Side-chain replacements in a nanobody against a Streptomyces DUF4333 domain-containing protein

The target, a DUF4333 domain-containing protein from Streptomyces: MTTRNGHTVSKDKLADTVAERLAATTGQAKPDITCPEALEGKADATTRCTLTAADGSTLGVTVTVSAVDGDNVDFDIKADDTPTPAS

The starting nanobody and first template, numbered sequentially rather than by an antibody scheme: QVQLQESGGGSVQAGGSLTLSCAASGYTNSTYLVGWFRQAPGKENEGVAAILTSIDYTTYADSVKGRFTISRDNAKDTVYLRMNSLKPEDTAIYYCASIRNLGRGPDEYDYWGQGTQVTVSS

Predicted starting complex, target first:
């Protein structure tokens, strides 16, 4: 993920990046990730995104900027303990 | 301390089935990702399937899609890999691994089991 001098990562770019990280971690296809807000490209900045499973249930994930190196931003991604059933 | 223990490996003829189990201990009611990996002789370790423990988010390598099914039983803290239509190419040591921080990547899993051998003969 890249950003410039503390610029905000847009919500759509963030969602795509989170999906790419999960895909890299699993070695598989990108999951369905939605992020309602942009995230500041600054260490310790945090936001909430949502993973949606095929059955429509959702799981919140907390995305925290773990490192910034020039334009590159790295993330910690931790899932909530309890999902929300499909409505 | 988190510990992972695989079981269910063995020898089977091509076309057969096996189910692997990955029993976890030491986790407290947390969501984590469990991945199955395999390493055949002379090959790099490769991801096979993965599942989140709190939601049915599942993934599969293209080489096993339609043949392997990953599932979970949270009452037993156990993840399963049901392997059907096995091929000689599936012969490998299979490892389960878990990771809490999903942003770290495939080389950064926190805990690994000891491995269980699967051998598929022609």
């Amino acid at each position: 993920m890249t950003t410039r001098n503390g610029h905000t990562v847009s919500k759509d770019k963030l969602a795509d990046t989170v999906a790419e990280r999960l895909a890299a971690t699993t070695g598989q296809a990108k999951p369905d990730i939605t992020c309602p807000e942009a995230l500041e490209g600054k260490a310790d900045a945090t936001t909430r995104c949502t993973l949606t499973a095929a059955d429509g249930s959702t799981l919140g994930v907390t995305v925290t900027v773990s490192a910034v190196d020039g334009d590159n931003v790295d993330f910690d991604i931790k899932a909530d303990d309890t999902p929300t059933p499909a409505s | 301390q988190v510990q992972l223990q695989e079981s269910g490996g063995g020898s089977v003829q091509a076309g057969g089935s096996l189910t692997l189990s990955c029993a976890a201990s030491g986790y407290t009611n947390s969501t984590y990702l469990v991945g199955w990996f395999r390493q055949a002789p002379g090959k790099e370790n490769e991801g096979v399937a993965a599942i989140l423990t709190s939601i049915d988010y599942t993934t599969y390598a293209d080489s096993v899609k339609g043949r392997f099914t990953i599932s979970r039983d949270n009452a037993k803290d156990t993840v399963y890999l049901r392997m059907n239509s096995l091929k000689p190419e599936d012969t490998a040591i299979y490892y389960c691994a878990s990771i809490r921080n999903l942003g770290r990547g495939p080389d950064e899993y926190d805990y690994w089991g000891q491995g269980t051998q699967v051998t598929v003969s022609s």

Every structure and binding call here is predicted, and none is measured.

Problem: Rate T31->S/G105->D as a modification to the nanobody's binding.

Solution: Neutral, by prediction, so the template stays. In CDR1, S31 keeps hydrogen bonds to target D80 and D81 but loses threonine's packing against target A79. In CDR3, D105 trades a backbone hydrogen bond to target T25 for a salt bridge with target R21. Gains and losses may cancel.

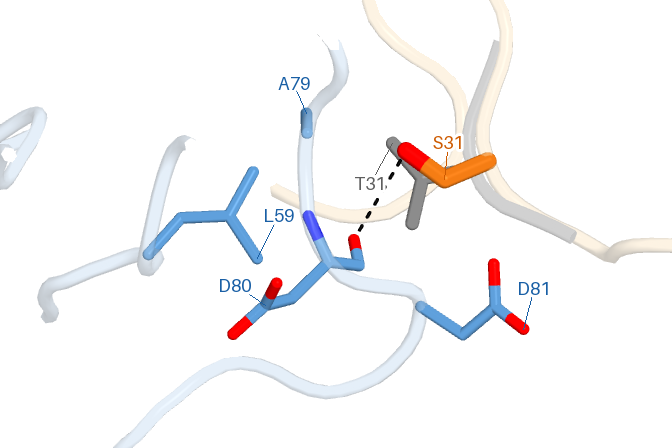
T31->S, with the old side chain gray, the new one orange, and target L59, A79, D80 and D81 blue. Only one of the repeated predictions is pictured each time, with dashes for its possible hydrogen bonds; only those that persist from model to model count as bonds in the text.

Problem: Is complex formation favoured or disfavoured by R100->P/N101->D?

Solution: Strongly disfavoured in the model, and the pair is dropped. In the template's CDR3, R100 hydrogen-bonds to the backbone of target A79, and N101 to target D76 and the I77 backbone. The variant cannot be placed reliably. Proline may distort the loop and aspartate may repel D76, but their effects are not separated.

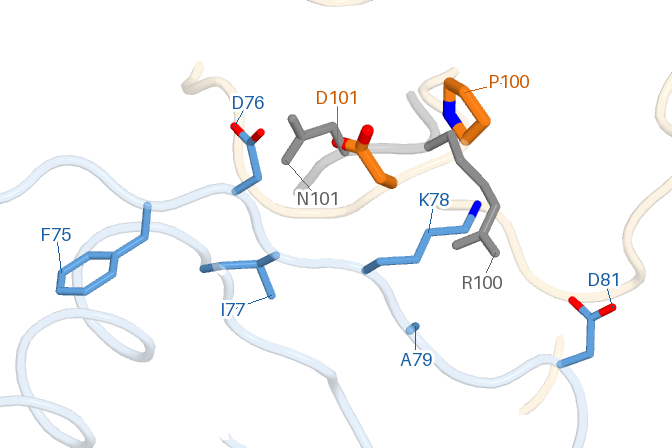
R100->P/N101->D beside target F75 through A79.

Problem: Does N29->Y leave the binder's affinity intact?

Solution: No, predicted affinity drops, so N29 stays. This CDR1 asparagine only grazes target D81, whereas tyrosine packs against it and binder S30 gains hydrogen bonds to it. These added contacts do not explain the loss.

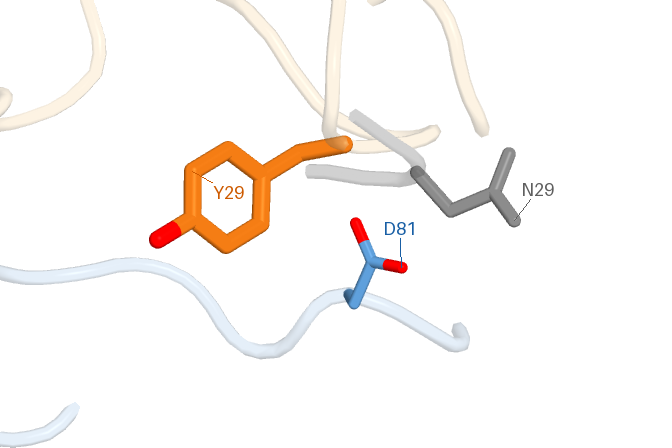
N29->Y beside target D81.

Problem: Give me a call on N101->L: keep, cut, or indifferent?

Solution: Cut; predicted binding worsens greatly, and no dependable complex emerges. Leucine is close to asparagine in size, but its side chain cannot hydrogen-bond to target D76 or the I77 backbone. This target strand probably needs a polar partner here.

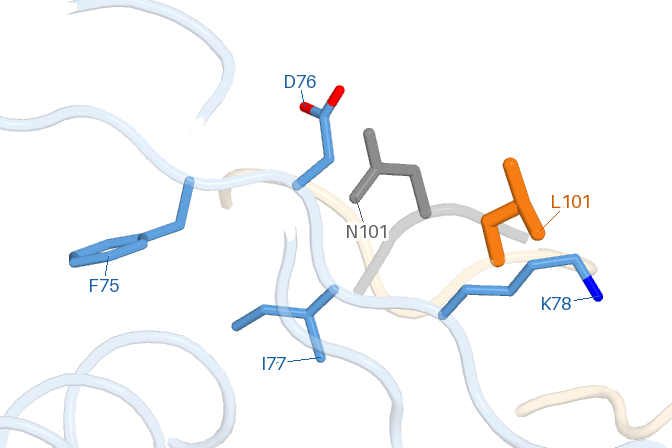
N101->L with target F75, D76, I77 and K78.

Problem: Is binding diminished in the D56->E variant?

Solution: No, it is predicted to be about the same, and the template keeps D56. This CDR2 aspartate sits near the like charge of target D55, while glutamate just brushes target A53 and D55. Both are acidic, so the value of removing the charge remains untested.

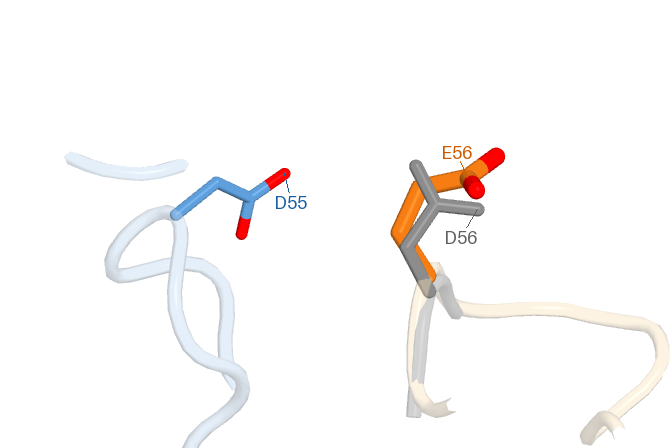
D56->E near target D55.

Problem: Is binding preserved, improved, or reduced following Y57->F/T59->A?

Solution: Preserved in the model, leaving the template unchanged. In CDR2, F57 lies against target P31 and L51 just as tyrosine does, suggesting that the ring matters more than the hydroxyl. Binder A59 retains threonine's contact with target Q28 and adds target T26.

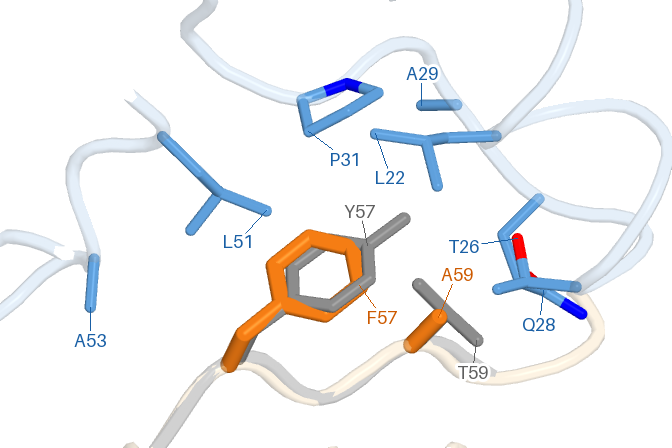
Y57->F/T59->A among target T26, Q28, P31 and L51.

Problem: How would you rate I55->P as a modification?

Solution: Very harmful, the prediction says, so I55 stays. This CDR2 isoleucine nestles among target A53, S57, T58, L59 and P83, whereas the proline variant has no trustworthy binding geometry. Proline probably fills that space poorly and may also bend the loop.

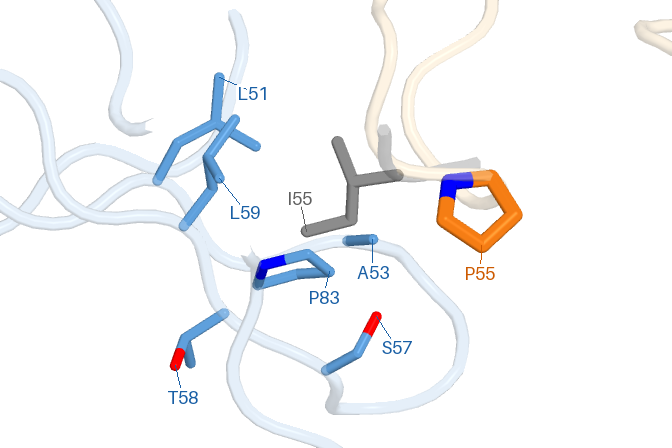
I55->P, overlaid on the template's pose, with target A53, S57, T58, L59 and P83.

Problem: Does S30->M/S54->D favour or disfavour complex formation?

Solution: It is computed to disfavour it, and both serines stay. In CDR1, M30 skims target D81 much as serine does. In CDR2, D54 loses serine's light contacts with target L59, D80, D81 and P83. Repulsion from those two aspartates is plausible, although neither replacement is tested alone.

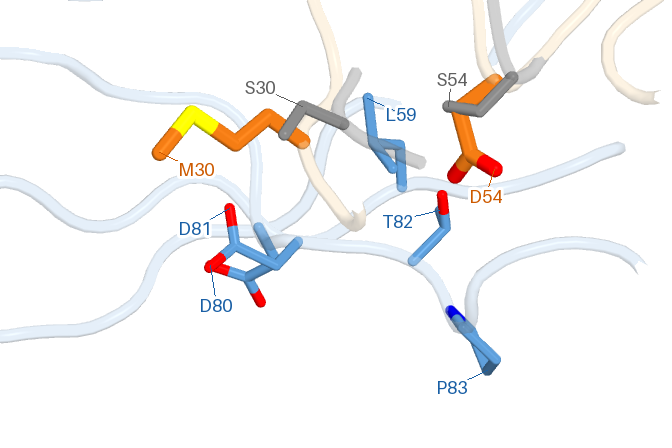
S30->M/S54->D with target L59, D80, D81 and P83.

Problem: Does R100->Y leave affinity intact?

Solution: No, predicted affinity actually increases, and this variant becomes the template. Arginine's hydrogen bond to the backbone of target A79 gives way to tyrosine packing against target K78. An aromatic ring can lie along lysine's hydrocarbon stem, and may suit that neighbour better than another positive charge.

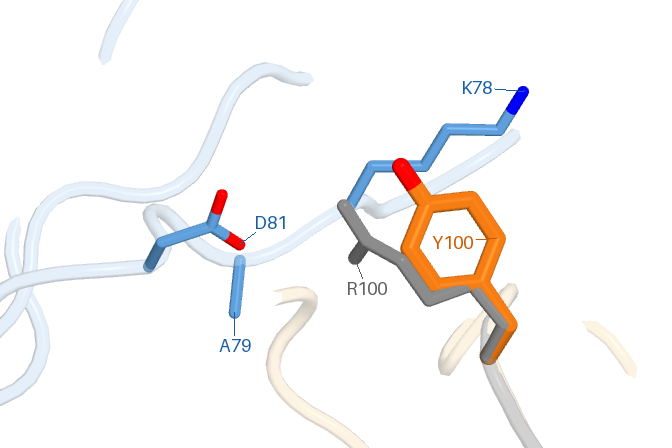
R100->Y beside target K78, A79 and D81.

Problem: What is your call on N101->Y: keep, cut, or indifferent?

Solution: Cut; modelled binding worsens. Tyrosine rests against target K78 but gives up the hydrogen bonds to target D76 and I77, and CDR3's backbone bonds to target T25 rearrange. As with leucine, the likely lesson is that asparagine's compact amide is hard to replace.

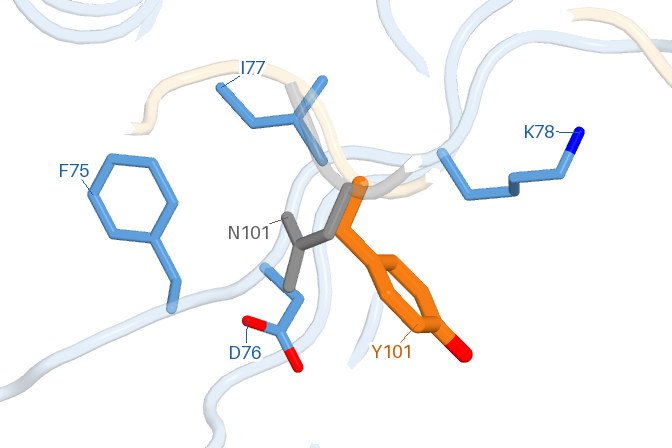
N101->Y with target F75, D76, I77 and K78.

Problem: Is binding diminished in the T58->W variant?

Solution: Yes, it is predicted to be diminished, so binder T58 stays. Neither side chain makes lasting contact with the target from this CDR2 position, but binder G47 loses a backbone hydrogen bond to target Q28. The bulky ring may act indirectly, by shifting nearby parts of the nanobody.

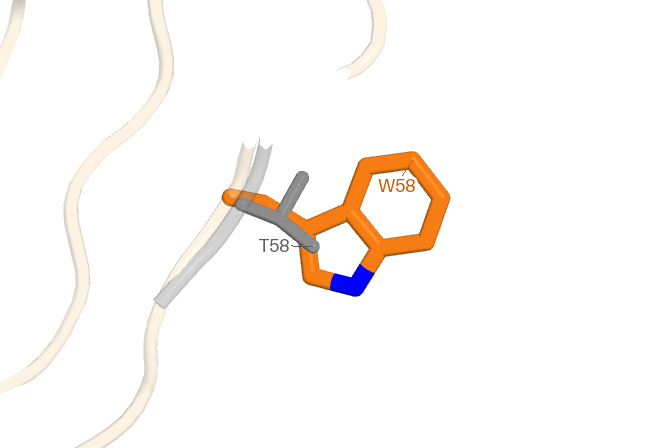
T58->W on the binder, with no target residue near enough to draw.

Problem: Is binding preserved, improved, or reduced following T59->E?

Solution: Improved, by prediction, and E59 joins the template. Glutamate keeps threonine's packing against target Q28 and extends it to target A29. Its longer reach along this loop may be what helps, since the earlier alanine variant does not gain that contact.

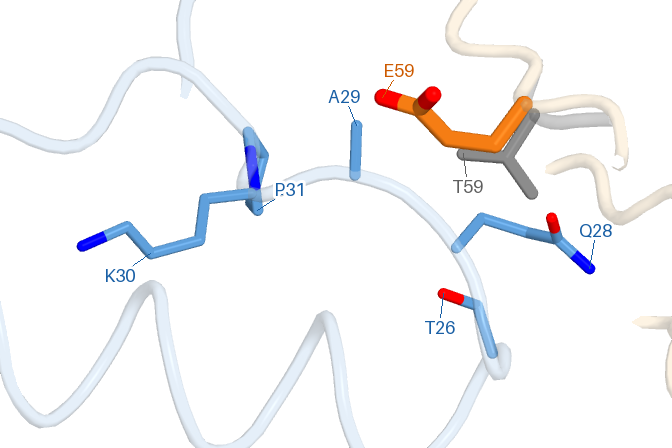
T59->E beside target T26, Q28, A29, K30 and P31.

Problem: Rate S30->R as a modification to binding.

Solution: Neutral, as modelled, and it is not adopted. Despite its opposite charge, arginine only brushes target D81, as serine does. Binder T31 gains a hydrogen bond to the D81 backbone without evident benefit.

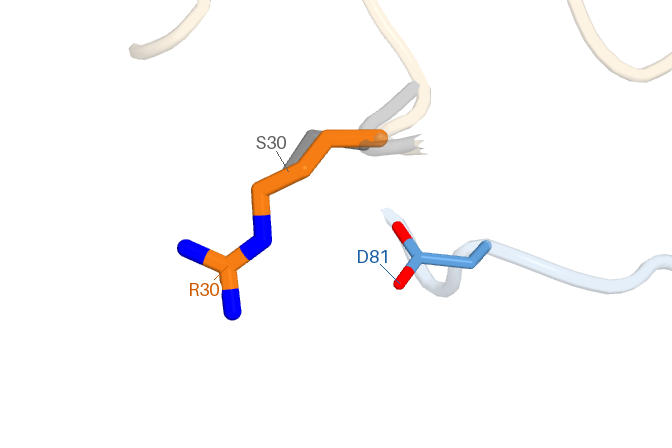
S30->R near target D81.

Problem: Is complex formation favoured or disfavoured by S30->K/S54->T?

Solution: Favoured in the prediction, and both replacements enter the template. Where the serines make only glancing contacts, binder K30 packs against target D81 and hydrogen-bonds to it through its own backbone, while T54 packs against target P83. Lysine may suit the acidic surroundings and threonine's methyl group the proline ring, but neither can be credited alone.

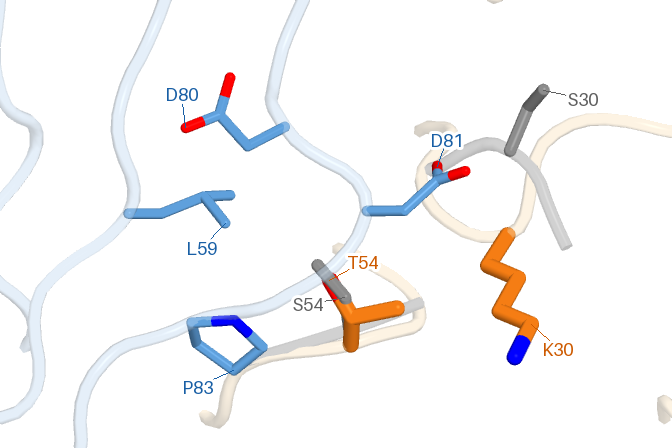
S30->K/S54->T with target L59, D80, D81 and P83.

Problem: Does K30->R/T58->W leave affinity intact?

Solution: No, predicted affinity drops sharply, and the template stands. Binder R30 keeps lysine's contacts with target D81, W58 has no stable target contact, and a backbone bond to target T25 passes from binder G105 to R104. Tryptophan is suspect, given its earlier result alone, but these contacts do not explain so large a loss.

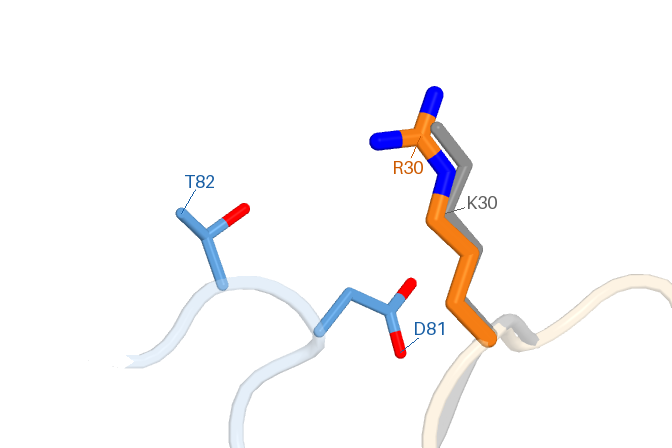
K30->R beside target D81 and T82.

Problem: Give me a call on L102->F: keep, cut, or indifferent?

Solution: Cut; binding is expected to worsen. In CDR3, phenylalanine keeps leucine's contacts with target L22 and I77 and adds target A79. However, binder residues 102 and 105 lose their backbone hydrogen bonds to target T25, and binder Y57 shifts from target L51 to L22. The larger ring may wedge the loop away from the target helix.

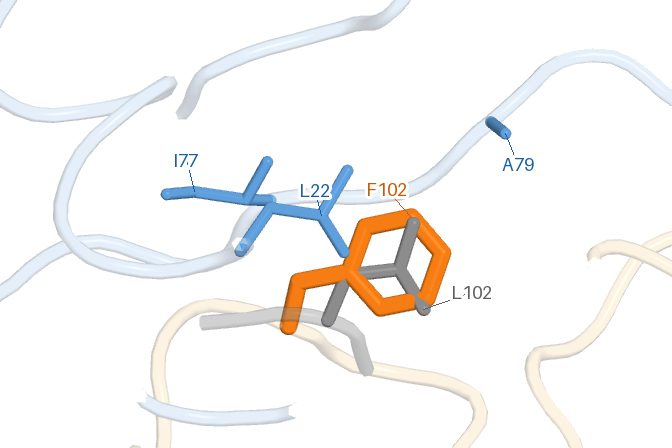
L102->F among target L22, I77 and A79.

The best design carries S30->K/S54->T/T59->E/R100->Y, has a confidently modelled interface and is predicted to bind far better than the start. Its sequence is: QVQLQESGGGSVQAGGSLTLSCAASGYTNKTYLVGWFRQAPGKENEGVAAILTTIDYTEYADSVKGRFTISRDNAKDTVYLRMNSLKPEDTAIYYCASIYNLGRGPDEYDYWGQGTQVTVSS

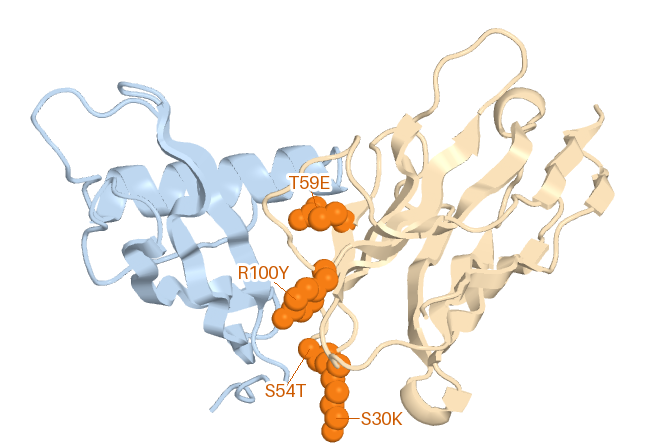
The whole final complex, with the target pale blue, the binder pale orange and side chains that differ from the start as orange spheres.

What does this target want from a binder? Along its strand from D76 to A79, the predictions favour an aromatic ring at binder position 100, a hydrogen-bonding asparagine at 101 and a leucine at 102, with CDR3's backbone still bonded to target T25. In CDR2 they favour isoleucine at 55 and glutamate at 59, and accept either tyrosine or phenylalanine at 57. Near target D81 and P83, they favour lysine at binder position 30 together with threonine at 54.

The predictions argue against proline at binder position 55, leucine or tyrosine at 101, and the larger rings tried at 29, 58 and 102. They also disfavour both pairs that bring a new aspartate near the target's acidic residues, at 54 and 101. Extra packing does not guarantee better predicted binding, particularly when it costs hydrogen bonds to target T25, D76 or I77.